The target was phosphoribosylglycinamide formyltransferase.

Target sequence: MSKKIAVFASGNGFNFQVIAEQFPVEFVFSDHRDAYVLERAEKLGVTAHAFELKEFDNKVAYEEAIVTLLEKYDIDVVCLAGYMKIVGPTLLAAYEGRIINIHPAYLPEFPGAHGIDDAWEAGVDQSGVTIHWVDNGVDTGKVIKQVRVPRLADDTIDSFEARIHEAEYKLYPEVLESLGVEKK

Starting binder sequence: MRRRVWKRKDLFSEDVDFQEAFIEYVRLLYEKFNLDPQIVRKYEGMARSIKNFDDAMDLALDFVFYFGLSDEYEDRFEEHLEEFQERQR

The two are predicted to dock like this:
């Protein structure tokens, strides 16, 4: 047993890149056919799939197609990494207790899609990165692991953001190992 | 598999405040259908990621689908955007 993973991403896929360089990824999934993460997958030789919500009659049908894909590959853990669609009831029920997310703040501080900008605007001395299980709530699932990320006196928003991303790139692999995903 | 085509895309300039138009629309639906305020607030937060017409339509579709609202409310969002653009001028 090594756990099998799929990575979900909506855009650039920086965390996917880091994960796929270190671990076997069965496939990456994107909700956008033009997302750059799909090009990363091609370059890394990782299978890629994409379905756009507008191609389906409803979210149930959309998520049933996703679940069918996950079952085809025997996925143990769904890894959200910049996935910008809300996980709906169909996917949650099928993969209950098997979906994780990375959030660029020290939850419960600065939840939501703009945690980095919100922490910056609040003027905090530190923020963080959190990896947590996904449940029915908004960023409320049980925390797996978190780290603090300092804001330095000479930071800009860009250098602060970069430091948070560096922490993400360290934390996600650590969590995957802790969950039983073996490195290549 | 259904493919939607957004038939009024070319009527909207990139100067339209799609974020505010989306927020206004979800608040109207929140009141009309007495939707879960925690979920509505999550979508309002996601509105800050909207940069163009396609982003706004995609997020509006996700919102309508999440609450199981009829297809009519996808079409009404395009109408809302058109009305919003006229008020913005």
């Amino acid at each position: 047993m090594s756990k099998k993973i799929a990575v979900f991403a909506s855009g650039n896929g920086f965390n996917f890149q880091v994960i796929a360089e270190q671990f076997p990824v069965e496939f990456v999934f994107s909700d956008h056919r033009d997302a750059y993460v799909l090009e990363r997958a091609e370059k890394l030789g990782v299978t890629a799939h994409a379905f756009e919500l507008k191609e389906f009659d409803n979210k149930v049908a959309y998520e049933e197609a996703i679940v069918t894909l996950l079952e085809k590959y025997d996925i143990d853990v769904v890894c959200l990494a910049g996935y910008m669609k809300i996980v709906g009831p169909t996917l949650l029920a099928a993969y209950e207790g098997r979906i994780i997310n990375i959030h660029p703040a020290y939850l419960p501080e600065f939840p939501g899609a703009h945690g980095i900008d919100d922490a910056w605007e609040a003027g905090v001395d530190q923020s963080g990165v959190t990896i947590h299980w996904v449940d029915n709530g908004v960023d409320t699932g049980k925390v797996i692991k978190q780290v603090r990320v300092p804001r330095l006196a000479d930071d800009t928003i860009d250098s602060f953001e970069a430091r948070i991303h560096e922490a993400e790139y360290k934390l996600y692999p650590e969590v995957l190992e802790s969950l039983g995903v073996e490195k290549k | 598999m259904r493919r939607r085509v957004w038939k009024r895309k070319d009527l909207f300039s990139e100067d339209v405040d799609f974020q505010e138009a989306f927020i206004e629309y979800v608040r109207l639906l929140y009141e009309k259908f007495n939707l879960d305020p925690q979920i509505v607030r999550k979508y309002e937060g996601m509105a800050r990621s909207i940069k163009n017409f396609d982003d706004a339509m995609d997020l509006a579709l996700d919102f309508v689908f999440y609450f199981g609202l009829s297809d009519e409310y996808e079409d009404r969002f395009e109408e809302h955007l058109e009305e919003f653009q006229e008020r913005q001028r």

Every structure and binding outcome here was predicted by computation, and none was measured.

The first design made three replacements in the binder, M1R, M46L and S49Y, and its predicted binding surpassed that of the start. On helix 2, M46 had touched only the target's I86, whereas leucine also reached M84 and A113. Tyrosine at 49 traded serine's hydrogen bond to target H114 for one to the A113 backbone and packed against M84 and A113. In the opening loop, R1 kept target F56 but lost E55. Broader hydrophobic contact may explain the gain, though no replacement was tested alone. This became the baseline, the design to beat.

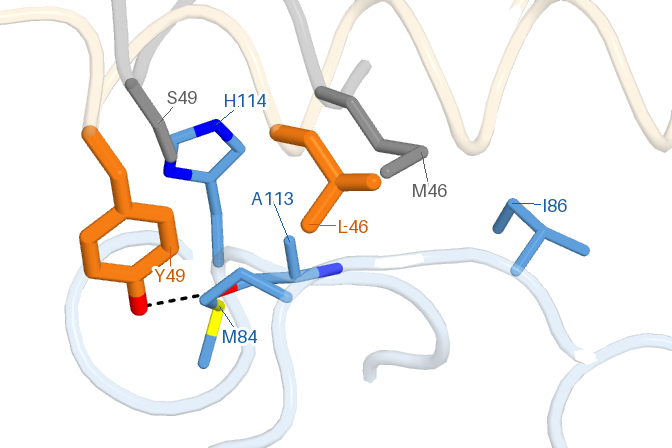
M46L and S49Y with target M84, I86, A113 and H114, with old side chains in gray, new ones in orange and target residues in blue. In every panel, a dashed line is a polar contact in that particular model; some don't hold up in repeat predictions, and the text doesn't count them.

For I39L with F65W, predicted binding was higher. On helix 2, I39 had only grazed the target's V138, while leucine settled against both V138 and I86. On helix 3, tryptophan met the same target residues as phenylalanine, L53, D57, N58 and K59, perhaps covering them better with its larger ring. Either could have helped, and both were carried forward.

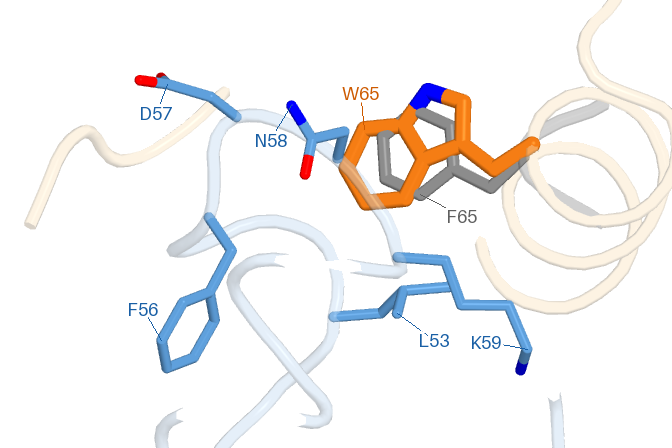
F65W with target L53, F56, D57, N58 and K59.

In the calculations, D62W appeared to compromise binding severely. This helix 3 aspartate had formed a salt bridge with the target's K59 while lying against L53 and K85. The variant could not be placed reliably, plausibly because a bulky, uncharged ring suited a site between two lysines poorly. The baseline stood.

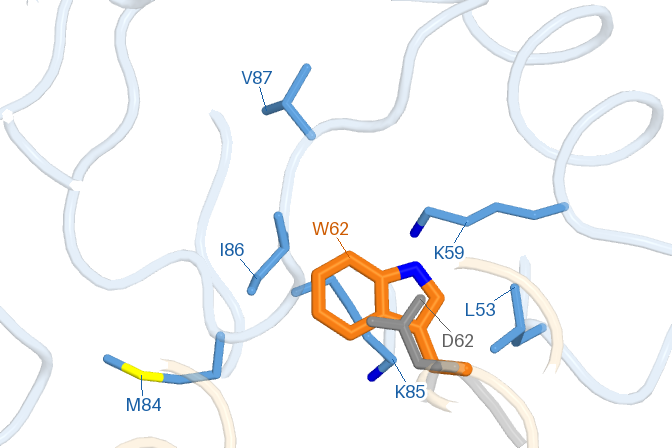
D62W laid onto the baseline pose, with target L53, K59, M84, K85, I86 and V87.

With R4M and Q38L, the modelled complex was likely no tighter or looser than the baseline's. In the opening loop, R4 had hydrogen-bonded to the backbone of target K54 and F56, and methionine held no lasting contact. Position 38, on helix 2, merely brushed target V138 either way. The arginine's contacts thus seemed dispensable, and neither replacement was kept.

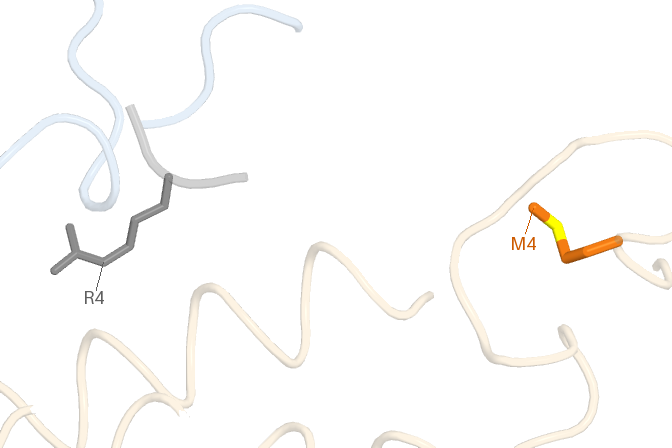
R4M, with the earlier binder laid onto the new pose and no target residue close enough to draw.

The design with F22Y, I23V and F33H was predicted to bind about equally well. All three positions lay on helix 1, without steady contact with the target before or after, which probably explained the indifference. The baseline stayed.

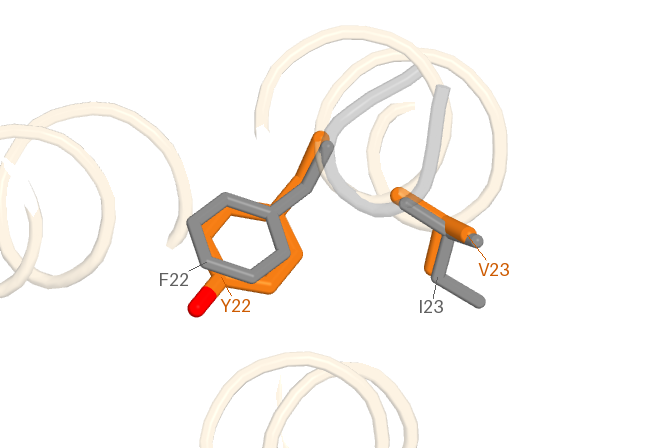
F22Y and I23V, with no target residue near enough to show.

Computed binding by the E74I variant far surpassed that of the baseline. Neither side chain at this helix 4 position engaged the target. Elsewhere, the binder's D62 gained a hydrogen bond to the backbone of target I86, and its R4 lost one to target F56. Those shifts hardly explained so large a gain, and an indirect effect on the binder's fold was only a possibility. E74I joined the baseline.

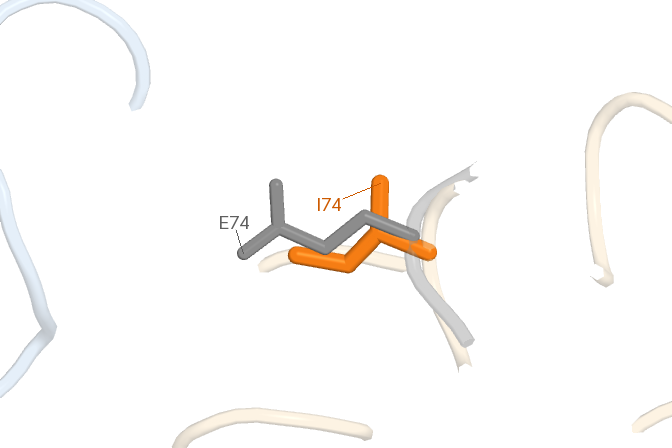
E74I, with no target residue within drawing range.

For D58W, predicted binding was far lower, and the design was dropped. This helix 3 aspartate had formed a salt bridge with the target's K85, despite sitting near the like charge of target D31. With tryptophan, no dependable pose emerged. Losing the charge pair, adding bulk, or both could have been responsible.

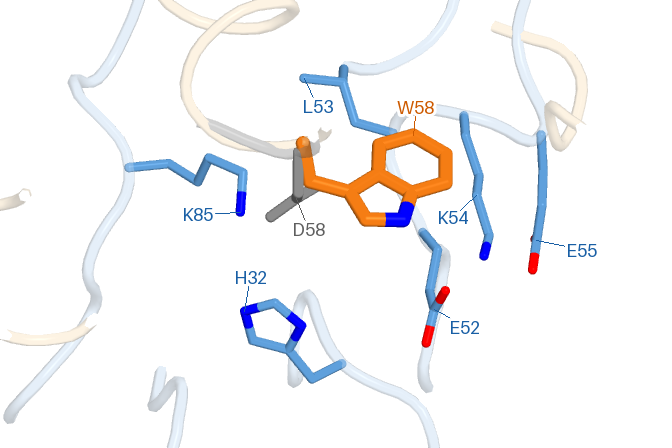
D58W laid onto the baseline pose, with target H32, E52, L53, K54, E55 and K85.

In the model, L39F, E44Q and R48K together appeared neutral. Along helix 2, phenylalanine extended position 39's contact from target V138 to I86, N136 and G137 as well, while Q44 lost a glancing touch on target H114. Lysine at 48 stayed against H114 but exchanged arginine's salt bridge with target D117 for a hydrogen bond to the A113 backbone. Gains and losses may have cancelled, and none of the three was retained.

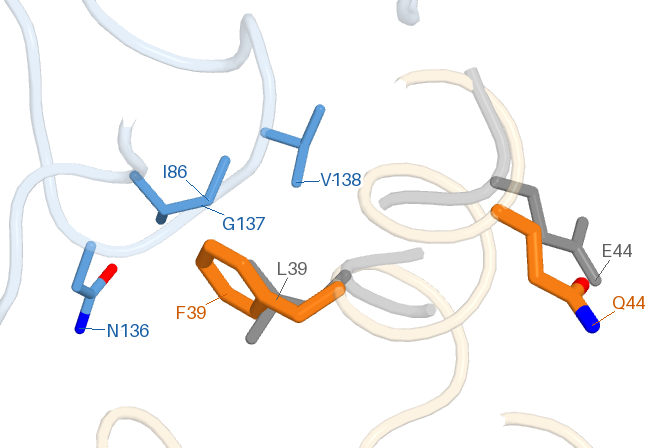
L39F and E44Q with target I86, N136, G137 and V138.

The complex with the binder bearing R2V, L61E and D62L was expected to be far looser than the baseline's. R2, in the opening loop, had paired with target D57. On helix 3, L61 had rested against target L53 and K54, and D62 had paired with target K59. The variant had no trustworthy pose and was set aside. Removing two salt bridges and charging a hydrophobic contact offered several possible causes, none separable here.

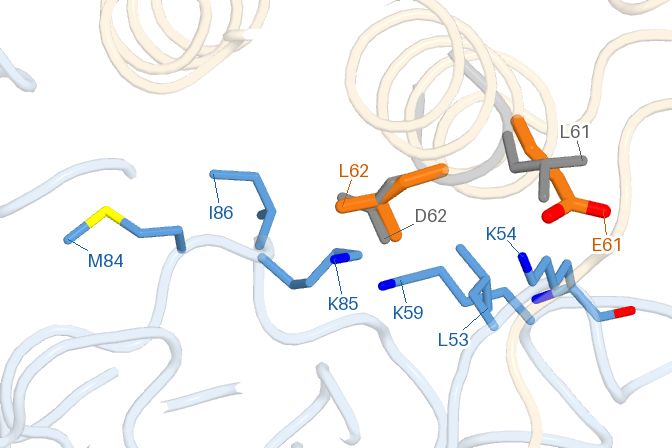
D62L and L61E laid onto the baseline pose, with target L53, K54, K59, M84, K85 and I86.

The Y43L variant bound about equally, according to the prediction, and was not adopted. Leucine leaned on the target's I86 just as tyrosine had, suggesting that this helix 2 position could do its job without an aromatic ring or a hydroxyl.

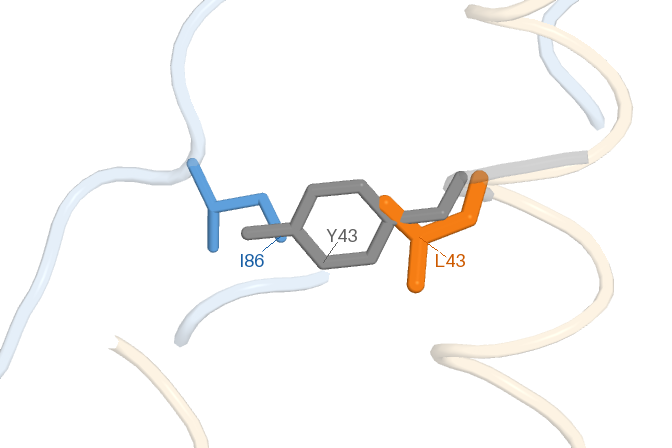
Y43L with target I86.

Predicted binding by the design with Y43F, L46M and Y49S trailed that of the baseline, which remained in place. On helix 2, F43 still met target I86, and M46 still met target M84 and I86. Serine at 49, however, lost tyrosine's packing against M84. That was the most visible explanation, although swapping leucine for the more flexible methionine may also have cost something.

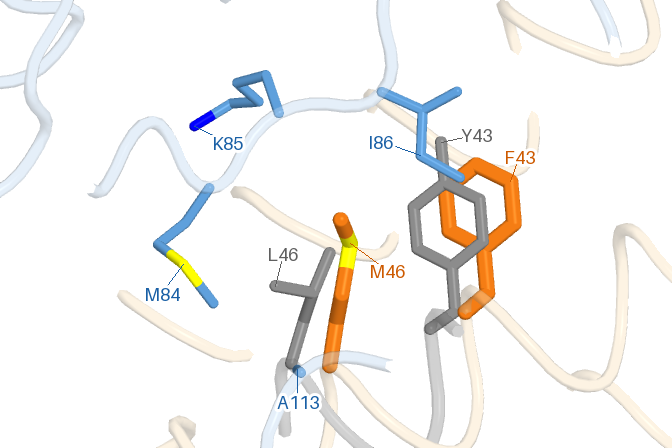
L46M and Y43F with target M84, K85, I86 and A113.

For D58L, D62Y and W65Y together, computed binding was much lower. These replacements stripped helix 3 of the aspartates that had paired with target K85 and K59, and shrank the ring lying against target L53, D57, N58 and K59. No reliable arrangement of the complex was found. The lost charges were the likeliest cause, given the single replacements at 58 and 62, and the design was discarded.

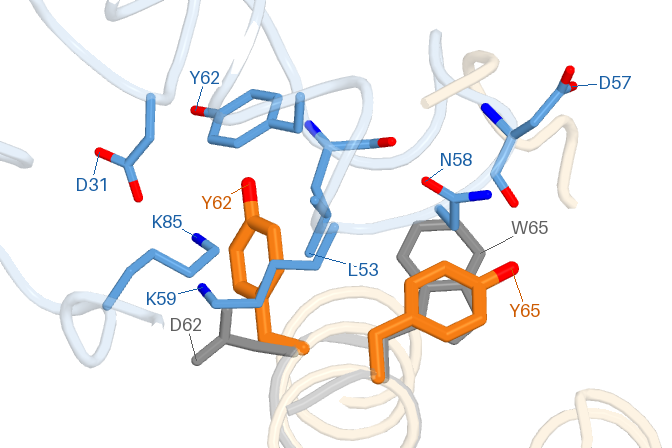
The binder's W65Y and D62Y laid onto the baseline pose, with the target's D31, L53, D57, N58, K59, Y62 and K85.

In the calculations, D58Q with L59V appeared to weaken binding greatly. Glutamine only skimmed target H32, E52 and K85, without aspartate's salt bridge to K85, and valine, next along helix 3, lost a faint contact with target M84. A polar but neutral side chain seemed a poor substitute for the charge at 58, although valine's low preference for helices might have contributed. Neither was kept.

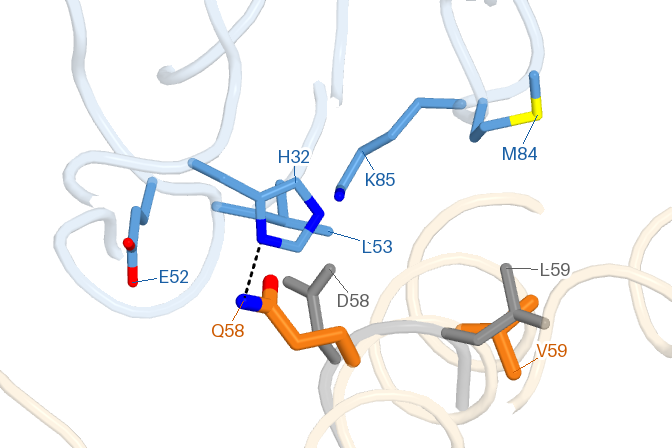
D58Q and L59V with target H32, E52, L53, M84 and K85.

With L39I, K42R and L46M, the modelled complex was likely looser, so the baseline held. On helix 2, isoleucine reduced position 39's packing against target V138 to light touches there and on I86 and N136. R42 kept target I86 and V138 and added a salt bridge to D139, while M46 kept leucine's partners. Elsewhere, the binder's R2 lost its salt bridge to target D57. Poorer fit at 39 or 46 may have outweighed the new charge pair.

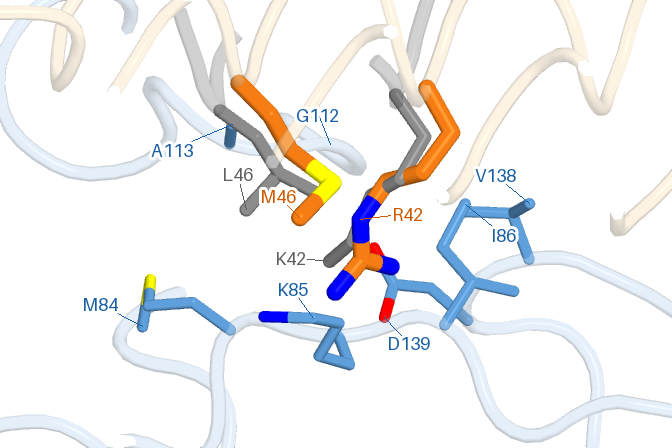
K42R and L46M with target M84, K85, I86, G112, A113, V138 and D139.

The design with I23V and Y25F was expected to bind about as well as the baseline. These conservative helix 1 replacements removed a methyl group and a hydroxyl at positions with no lasting target contact either way. They were not carried forward.

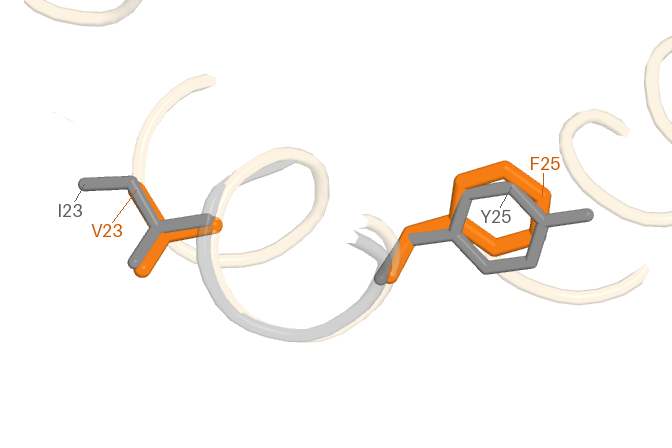
I23V and Y25F, with no target residue close enough to appear.

Predicted binding by the Y30G variant resembled that of the baseline, which was retained. Glycine removed an entire aromatic side chain from helix 1, but neither residue engaged the target, which was presumably why it mattered so little.

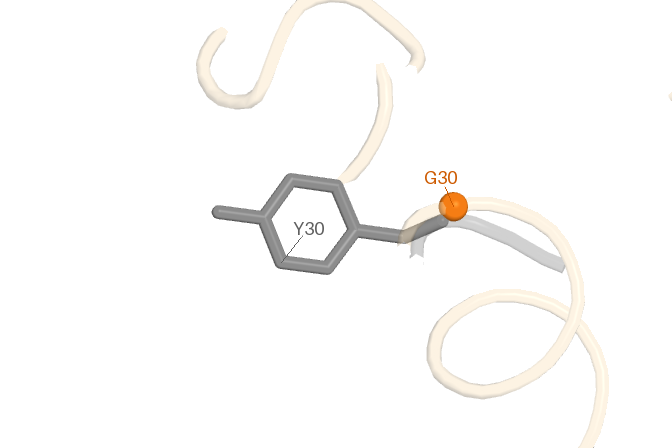
Y30G, with no target residue near enough to draw.

For F12V, Y30G and L39K together, predicted binding was higher. Loop position 12 and helix 1 position 30 had no steady target contact before or after. On helix 2, lysine kept leucine's contact with target V138, added G137 and hydrogen-bonded to the N136 backbone, as suits a long hydrocarbon stem ending in an amine. Since Y30G alone had been neutral, L39K was the most plausible contributor, though F12V could not be excluded. All three entered the baseline.

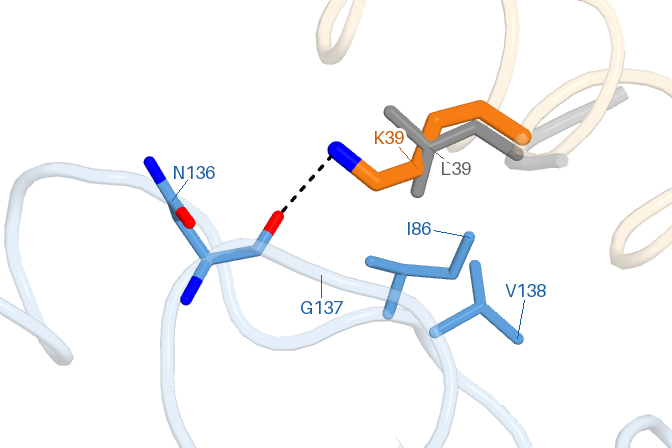
L39K with target I86, N136, G137 and V138.

In the model, L59N appeared neutral, and it was not kept. Asparagine gave up this helix 3 leucine's marginal contact with target M84. That tolerance suggested that the earlier loss with D58Q and L59V had owed more to position 58.

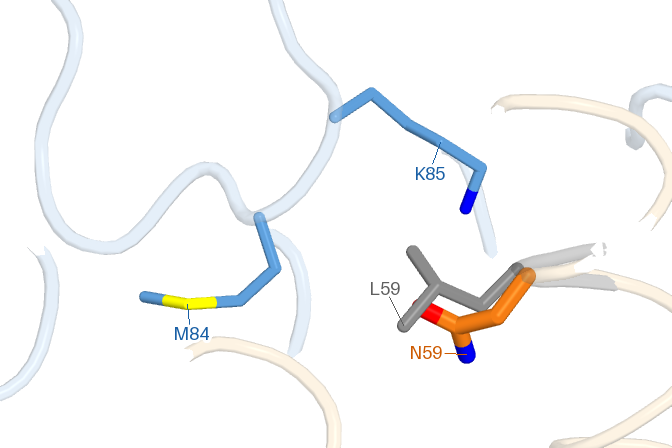
L59N with target M84 and K85.

The best design overall carried M1R, F12V, Y30G, I39K, M46L, S49Y, F65W and E74I, and was predicted to bind far better than the start.

Final binder sequence: RRRRVWKRKDLVSEDVDFQEAFIEYVRLLGEKFNLDPQKVRKYEGLARYIKNFDDAMDLALDFVWYFGLSDEYIDRFEEHLEEFQERQR

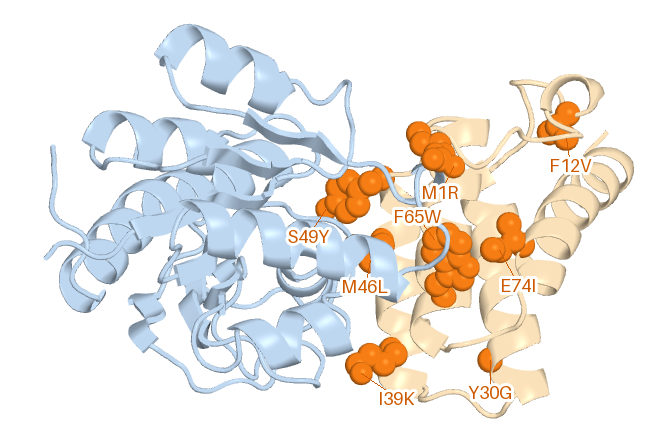
The whole final complex, with the target in pale blue, the binder in pale orange and side chains that differ from the start as orange spheres.

Taken together, the predictions favored an interface carried by the binder's helices 2 and 3. On helix 3, they favored aspartates at 58 and 62, paired with the target's K85 and K59, alongside leucine at 61 and a large aromatic at 65 against target L53, and tyrosine at 66 against target I86.

On helix 2, they favored nonpolar packing over the target's M84 and I86, with tyrosine or leucine at 43, leucine at 46 and tyrosine at 49. Around these, the preferred design had lysines at 39 and 42 reaching the target loop that holds V138, and arginine at 48 paired with target D117, though most of these residues were never varied alone. Away from the interface, isoleucine was strongly favored over glutamate at 74, while helix 1 tolerated the replacements tried.

The predictions argued against combinations that put methionine at 46 with serine at 49 or isoleucine at 39. Above all, they argued against giving up either helix 3 aspartate, at 58 or 62, since every design that did so was predicted to bind far worse.